# Mutating a nanobody against a RelE/ParE family toxin

The target was a type II toxin-antitoxin system RelE/ParE family toxin from Alcaligenaceae.

Target sequence: MLAVVWTDEALLDVQRLILFQLAHNGAEAVQDTAMGLFNFADGLPFNPRIWRQLKQFDGDVRRGLWSRYEIRYEIDDDTDELRVLRVFAQRENRST

Starting nanobody, numbered sequentially along its chain: QVQLQESGGGLVQAGGSLRLSCAASGITSDYNAMAWYRQTPGKQRERIAIIFVKYITRYVDSVKGRFTISRDDAKNTMYLQMNSLIPEDTAVYYCNLQEVTEDYAESFWGRGTQVTVSS

A model of the two together, with the target as the first chain:
């Protein structure tokens, strides 16, 4: 079973998205969103290739969708890891 | 400027317990994440525990069930309760805080505290 590893960049993405939610939707939504993103990622190893591969990247990089969010992750069979690389809100500007 | 200070490290026999503390000052956002990392000589720092959105915690497999991260927001202090210690837990333990604003994201580090677990 692939181990789920969150990169520092992905955790910063979650914090940015949660700050946006605090400004617009209040504190209760923040906990639900954070928990939902972590739970979604924890579920990916059960069927890690269900989401389409992003061909513009080297390696096995995929985009999963949960609620209004995209989770970019990489499958690394050599290290037995599923690495969460980035998290975006759908239709947000993506700086990298 | 955020400043972090770890304490509570030391020498302990295998099977023993330690509680690490990380006191934070200069936090500018009520919303941040804090984590414990550890590093042995010649290896990269490993994040072993994180506390996010007050109650959401995650651990690496090697410490699950033995270590507990917690946070007292009134004191701006994070803790790591370390139980059932084994020699492989010997490392420098670092406190980390991640803070995000609309303009940028920044990560802050403590100086580290040594934990040594003897047989």
């Amino acid at each position: 079973m692939l181990a789920v590893v969150w990169t520092d960049e992905a955790l910063l993405d979650v914090q940015r998205l949660i700050l946006f939610q605090l400004a617009h939707n209040g504190a209760e939504a923040v906990q639900d969103t954070a928990m939902g993103l972590f739970n979604f990622a924890d579920g990916l190893p059960f069927n890690p290739r269900i989401w389409r591969q992003l061909k513009q990247f080297d390696g096995d990089v995929r985009r999963g969708l949960w609620s209004r969010y995209e989770i970019r992750y990489e499958i690394d069979d050599d290290t037995d890891e599923l690495r969460v690389l980035r998290v975006f809100a759908q239709r947000e500007n993506r700086s990298t | 400027q955020v400043q972090l200070q770890e304490s509570g490290g030391g020498l302990v026999q295998a099977g023993g317990s330690l509680r690490l503390s990380c006191a934070a000052s200069g936090i500018t956002s009520d919303y941040n994440a804090m984590a414990w990392y550890r590093q042995t000589p010649g290896k990269q720092r490993e994040r072993i525990a994180i506390i996010f959105v007050k109650y959401i915690t995650r651990y690496v497999d090697s410490v699950k069930g033995r270590f507990t991260i917690s946070r007292d927001d009134a004191k701006n202090t994070m803790y790591l309760q370390m139980n059932s210690l084994i020699p492989e837990d010997t490392a420098v333990y670092y406190c980390n805080l991640q803070e995000v604003t609309e303009d940028y994201a920044e990560s802050f580090w403590g100086r580290g505290t040594q934990v040594t677990v003897s047989s």

All structures and effects on binding here were computed rather than measured, so they are at best plausible guesses.

1. The first variant combined Y31→V, I56→F and R58→Y, and by the score it was far inferior to its parent, the starting nanobody. In that parent, binder Y31 lay against target L22 and V30, and binder I56 against target A34, M35 and F38. Binder R58 also touched F38 and formed a salt bridge with target D42. The variant could not be placed reliably on the target. Tyrosine cannot supply the charge for that bridge, but any of the mutations could have done the damage.

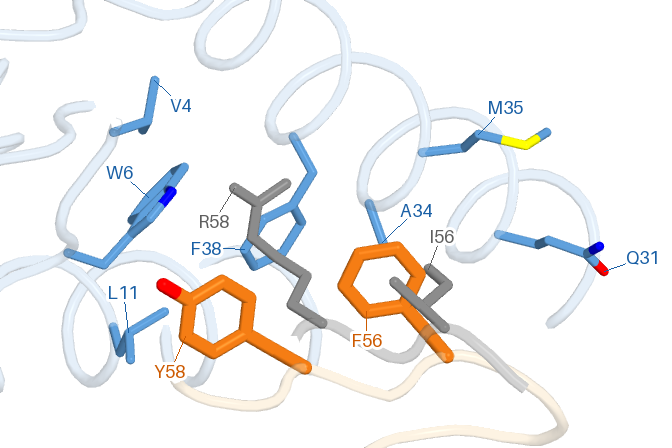
Binder I56→F and R58→Y near target A34, M35 and F38, with old side chains in gray, new ones in orange and target residues in blue. Only one of the repeated predictions is pictured each time, with dashes for its possible hydrogen bonds; the description keeps to bonds found in a majority of the models.

2. V100→A, in CDR3, scored about level with the parent and was not kept. The valine had reached target Q15, R16 and L19, whereas alanine touched only Q15. Its packing against R16 and L19 therefore seemed to contribute little.

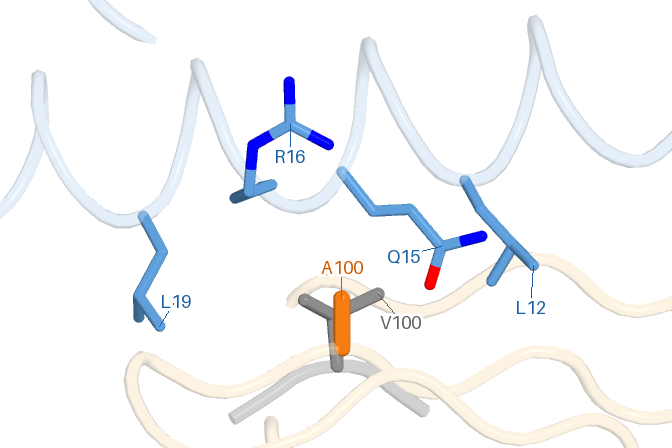
Binder V100→A beside target L12, Q15, R16 and L19.

3. Pairing F52→Q with T101→F gave a far inferior score. Binder F52, in CDR2, had nestled among target V14, Q15, I18, A34 and F38, while binder T101 had no consistent partner. No dependable binding pose emerged. A polar amide probably suited this largely hydrophobic patch poorly, although the mutation at 101 could not be cleared of blame.

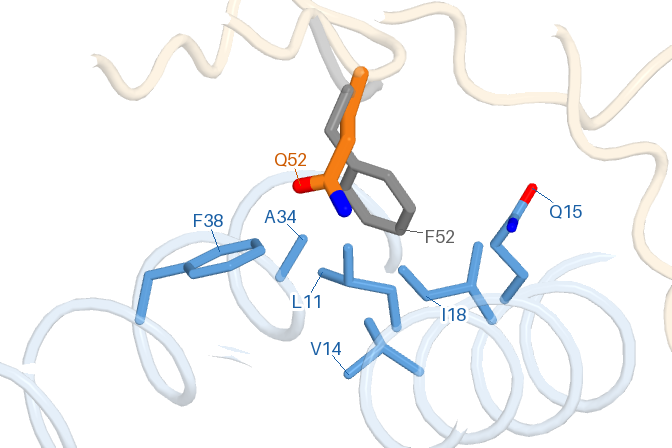
Binder F52→Q near target V14, Q15, I18 and F38, with the variant superimposed on the parent's pose.

4. On its own, F52→P was far inferior by the score, and the nanobody's placement became uncertain. Proline lacks the reach of phenylalanine, restricts the backbone and has no amide hydrogen. It may have both removed the packing around target I18 and distorted CDR2.

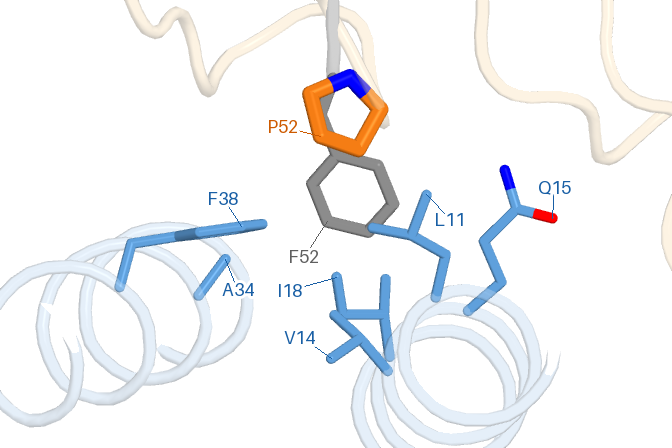
Binder F52→P among target L11, V14, Q15, I18, A34 and F38.

5. The variant with I50→P and E99→M was inferior by the score. Binder position 50 lost its packing against target L11, and position 99 lost a glancing contact with target Q15. The nanobody also moved, bringing its Y31, A33 and Y37 against target A23, L19 and D8, respectively, while the salt bridge from binder R47 to target D8 disappeared. The new packing apparently did not repay those losses.

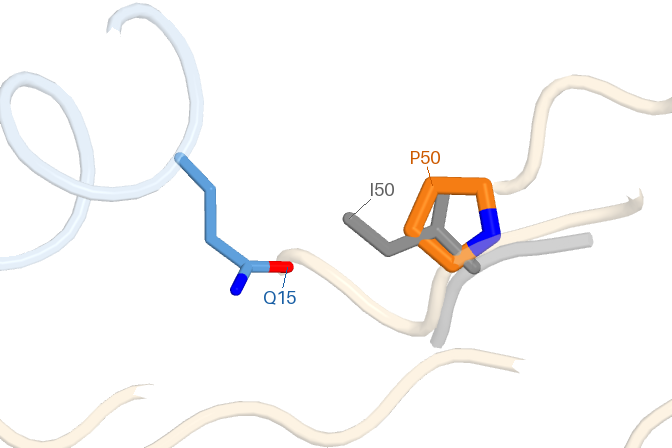
Binder I50→P and target Q15, with the parent superimposed on the new pose.

6. F52→L, V53→S and Y55→D together scored as far inferior to the parent. Before mutation, binder F52 had occupied the patch around target I18, binder V53 had met target V30, and binder Y55 had grazed target Q31. The variant yielded no trustworthy pose. Making CDR2 both less bulky and more polar may have been too much at once, but no single mutation could be held responsible.

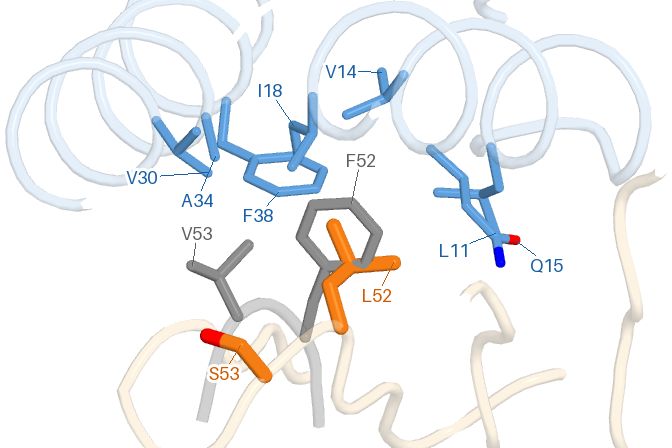
Binder F52→L and V53→S near target Q15, I18, V30 and F38.

7. With Y55→F and R58→S, the score was far inferior. The binding geometry was too uncertain to show new contacts. Binder Y55 had only brushed target Q31, and it gave up just a hydroxyl. The likelier cause was binder position 58, where a short, neutral serine could not form the salt bridge to target D42 and offered little surface to target F38.

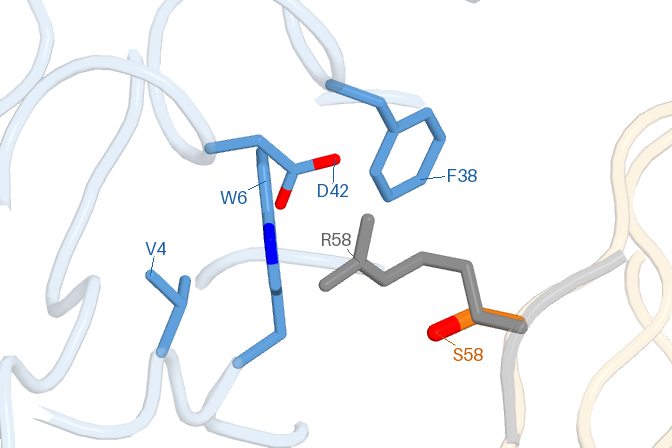
Binder R58→S near target F38 and D42, with the variant superimposed on the parent's pose.

8. The single mutation I50→T proved far inferior by the score and left no reliable pose. Binder I50 had rested against target L11. Threonine keeps the β-branch of isoleucine but is smaller and carries a hydroxyl, so the result suggested that this site needed a well-fitted nonpolar side chain.

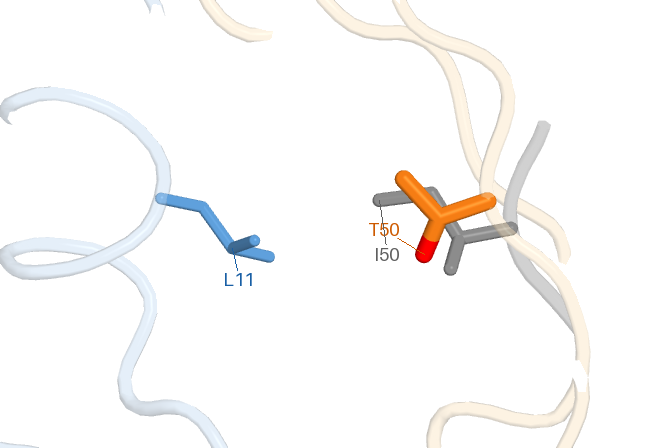
Binder I50→T beside target L11.

9. T28→L with K54→L was far superior by the score, and this variant became the parent. Neither original residue had held a consistent contact. Binder L28 still had none, but L54 now lay against target A27 and V30, a nonpolar surface better suited to leucine than to charged lysine. Binder F52 also gained target L11, and binder V53 gained target I18 and L19, while binder V100 let go of L19. The contacts pointed to L54 as the source of the gain, although it was never tested alone.

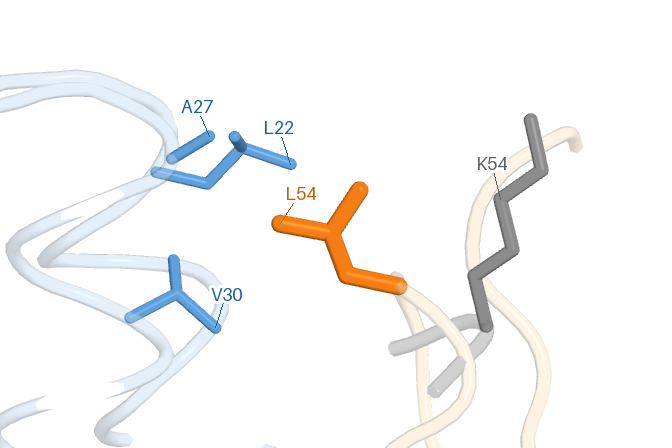
Binder K54→L near target L22, A27 and V30, with the previous parent superimposed on the new pose.

10. Against the new parent, A33→T in CDR1 was far inferior by the score. Alanine had packed against target Q15, and threonine kept that contact while adding a hydrogen bond to it. The contacts did not explain the loss. Crowding by the branched side chain was one possibility, and an extra hydrogen bond was evidently no guarantee of stronger predicted binding.

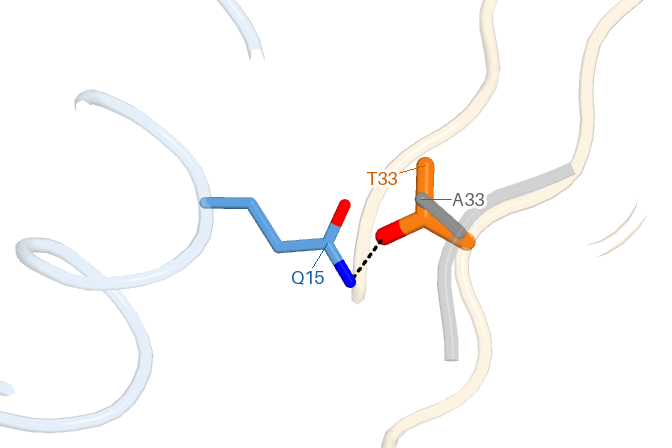
Binder A33→T beside target Q15.

11. Y31→F and I56→F produced a variant that was far inferior by the score. Binder F31 touched target L19 and L22, just as tyrosine did in this parent. Binder F56 kept target Q31 and A34 but lost V30, and binder V53 slipped off target L19. A rigid ring may have fitted position 56 less well than isoleucine, though an effect of the missing hydroxyl at 31 remained possible.

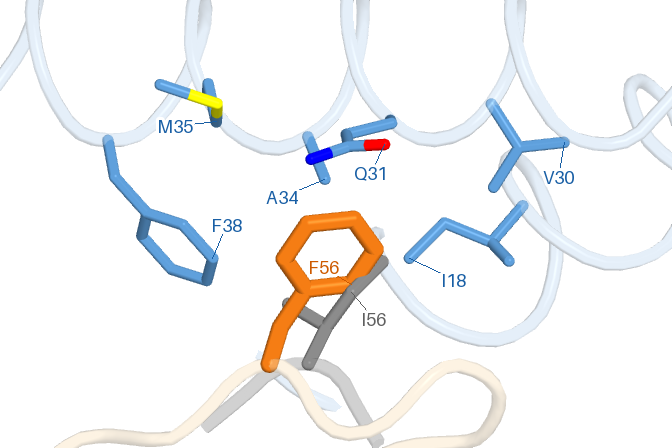
Binder I56→F near target V30, Q31, A34, M35 and F38.

12. The score for N32→I with F52→Y was far inferior to the parent's. Binder N32 had only skimmed target Q15, whereas binder F52 had been surrounded by target L11, V14, Q15, I18 and F38. A tyrosine hydroxyl might have been hard to accommodate there. With no credible pose and a second mutation present, this remained conjecture.

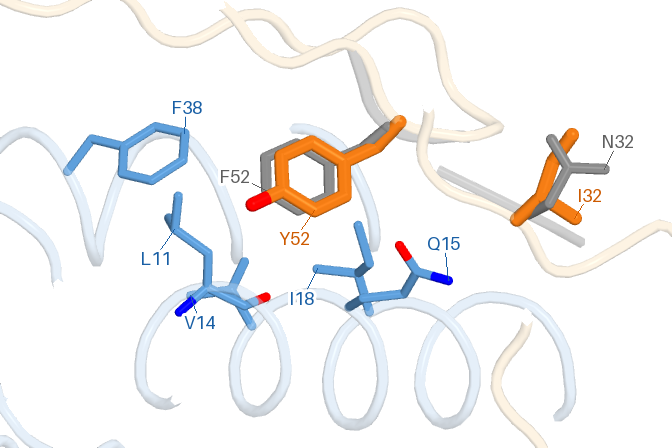
Binder F52→Y and N32→I near target L11, Q15, I18 and F38, with the variant superimposed on the parent's pose.

13. Y31→H was superior by the score and was carried forward. Histidine lay against the same target residues as tyrosine, L19 and L22, so the contacts offered no clear reason for the gain. Binder position 31 apparently did not need so large a ring. Binder V53 again lost target L19, which suggested that this loss alone had not sunk variant 11.

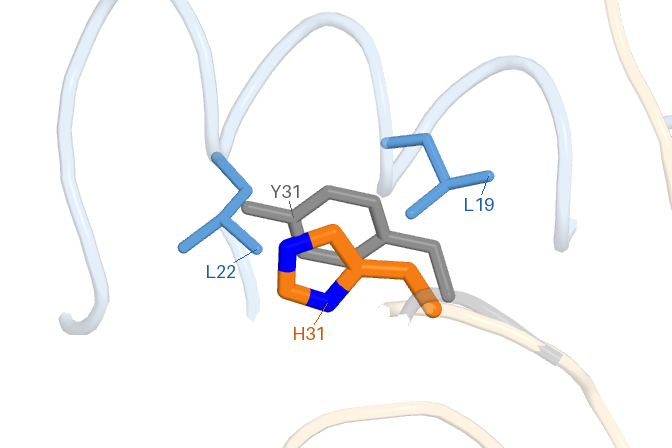
Binder Y31→H beside target L19 and L22.

14. Combining V53→T, I56→H and E102→S left the variant far inferior by the score. Binder T53 kept target I18, added L19 and hydrogen-bonded to Q15. Binder H56 held on to target A34 but traded V30 and Q31 for M35 and F38, and position 102 lost a faint contact with target R16. Elsewhere, binder V100 regained target L19, and binder Y37 stopped packing against target D8. The cost of putting polar groups against mostly nonpolar surfaces may have outweighed the added contacts.

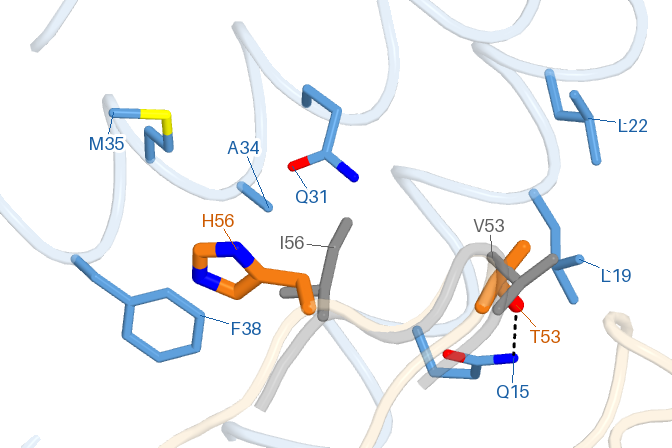
Binder I56→H and V53→T near target Q15, L19, A34, M35 and F38.

15. H31→S, F52→L and Q98→R together were superior by the score, and all three passed into the parent. Binder S31 gave up the packing on target L19 and L22, merely grazing Q15 and L19. Binder L52 retained only target Q15 and I18. Binder R98 kept target L12 and exchanged a backbone hydrogen bond with target Q15 for packing and a salt bridge with target D8. Meanwhile, binder D30 and V53 gained backbone hydrogen bonds to Q15, and V53 packed against it too. The new charge pair plausibly helped, and the smaller side chains may have let the loops settle around Q15, but these effects were not separated. Leucine at 52 was thus acceptable here, despite its presence in variant 6.

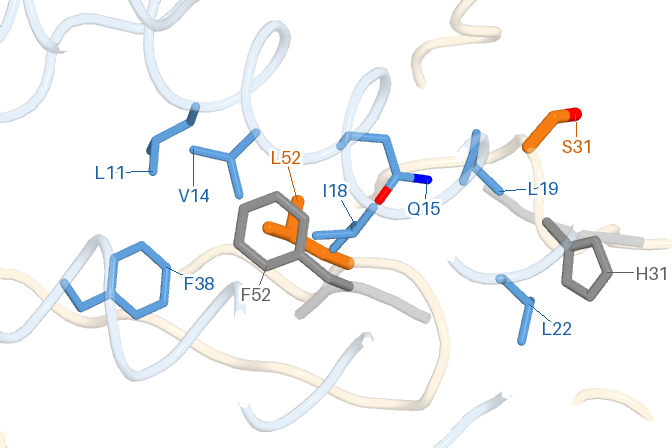
Binder F52→L and H31→S near target Q15, I18, L19 and L22.

16. T101→R left the score essentially unchanged, so the parent stood. Both threonine and arginine made only marginal contact with target R16. Binder position 101 seemed too peripheral for the added charge to matter.

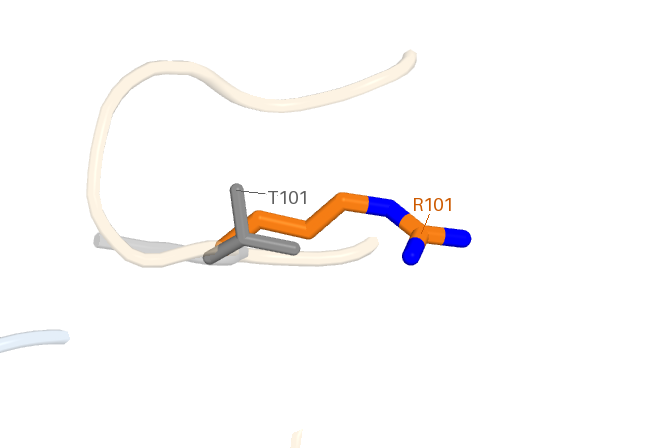
Binder T101→R, with no target residue close enough to be drawn.

17. The variant carrying S31→N, I50→F and L52→I was far inferior by the score. Binder N31 still just brushed target Q15 and L19, and binder I52 kept target Q15 and I18. Binder F50 touched target F38 as well as L11. However, binder V53 lost target L19, and binder I56 lost target V30. The larger ring at 50 or the altered branching at 52 may have nudged the rest of CDR2 out of place.

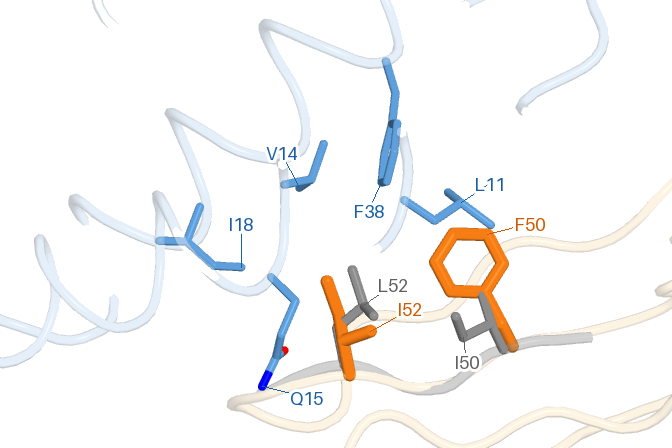
Binder L52→I and I50→F near target L11, V14, Q15, I18 and F38.

The best design overall was variant 15, which was far superior to the start by the score and had a confidently predicted interface. Its net mutations were T28→L, Y31→S, F52→L, K54→L and Q98→R.

Final sequence: QVQLQESGGGLVQAGGSLRLSCAASGILSDSNAMAWYRQTPGKQRERIAIILVLYITRYVDSVKGRFTISRDDAKNTMYLQMNSLIPEDTAVYYCNLREVTEDYAESFWGRGTQVTVSS

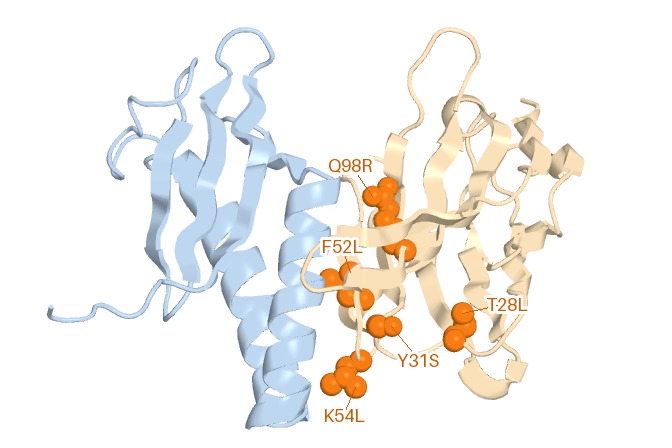
The whole final complex, with the target in pale blue, the binder in pale orange and side chains that differ from the start as orange spheres.

For this target, the predictions favored an aliphatic CDR2 spread across its helices. Binder I50 met target L11, binder L52 and V53 covered target Q15 and I18, and V53 also reached L19. Binder L54 lay on target A27 and V30, and binder I56 on target V30, Q31, A34 and F38. Position 52 accepted phenylalanine or, in the final context, leucine.

Around that core, the favored design paired positive side chains with the target's acids. Binder R47 and R98 formed salt bridges to target D8, supported by a hydrogen bond from binder Y37, and binder R58 paired with target D42. R47 also hydrogen-bonded to the backbone of target W6. Target Q15 was held by backbone hydrogen bonds with binder D30 and V53, with the small binder A33 alongside. Binder position 31 did not need a large side chain, and positions 100 and 101 tolerated alanine and arginine, respectively.

The clearest things to avoid in the binder, each predicted from a single mutation, were threonine at 33 or 50 and proline at 52. Combined mutations argued more tentatively against polar groups at 52 or 53, rings at 50 or 56, and removing the arginine at 58.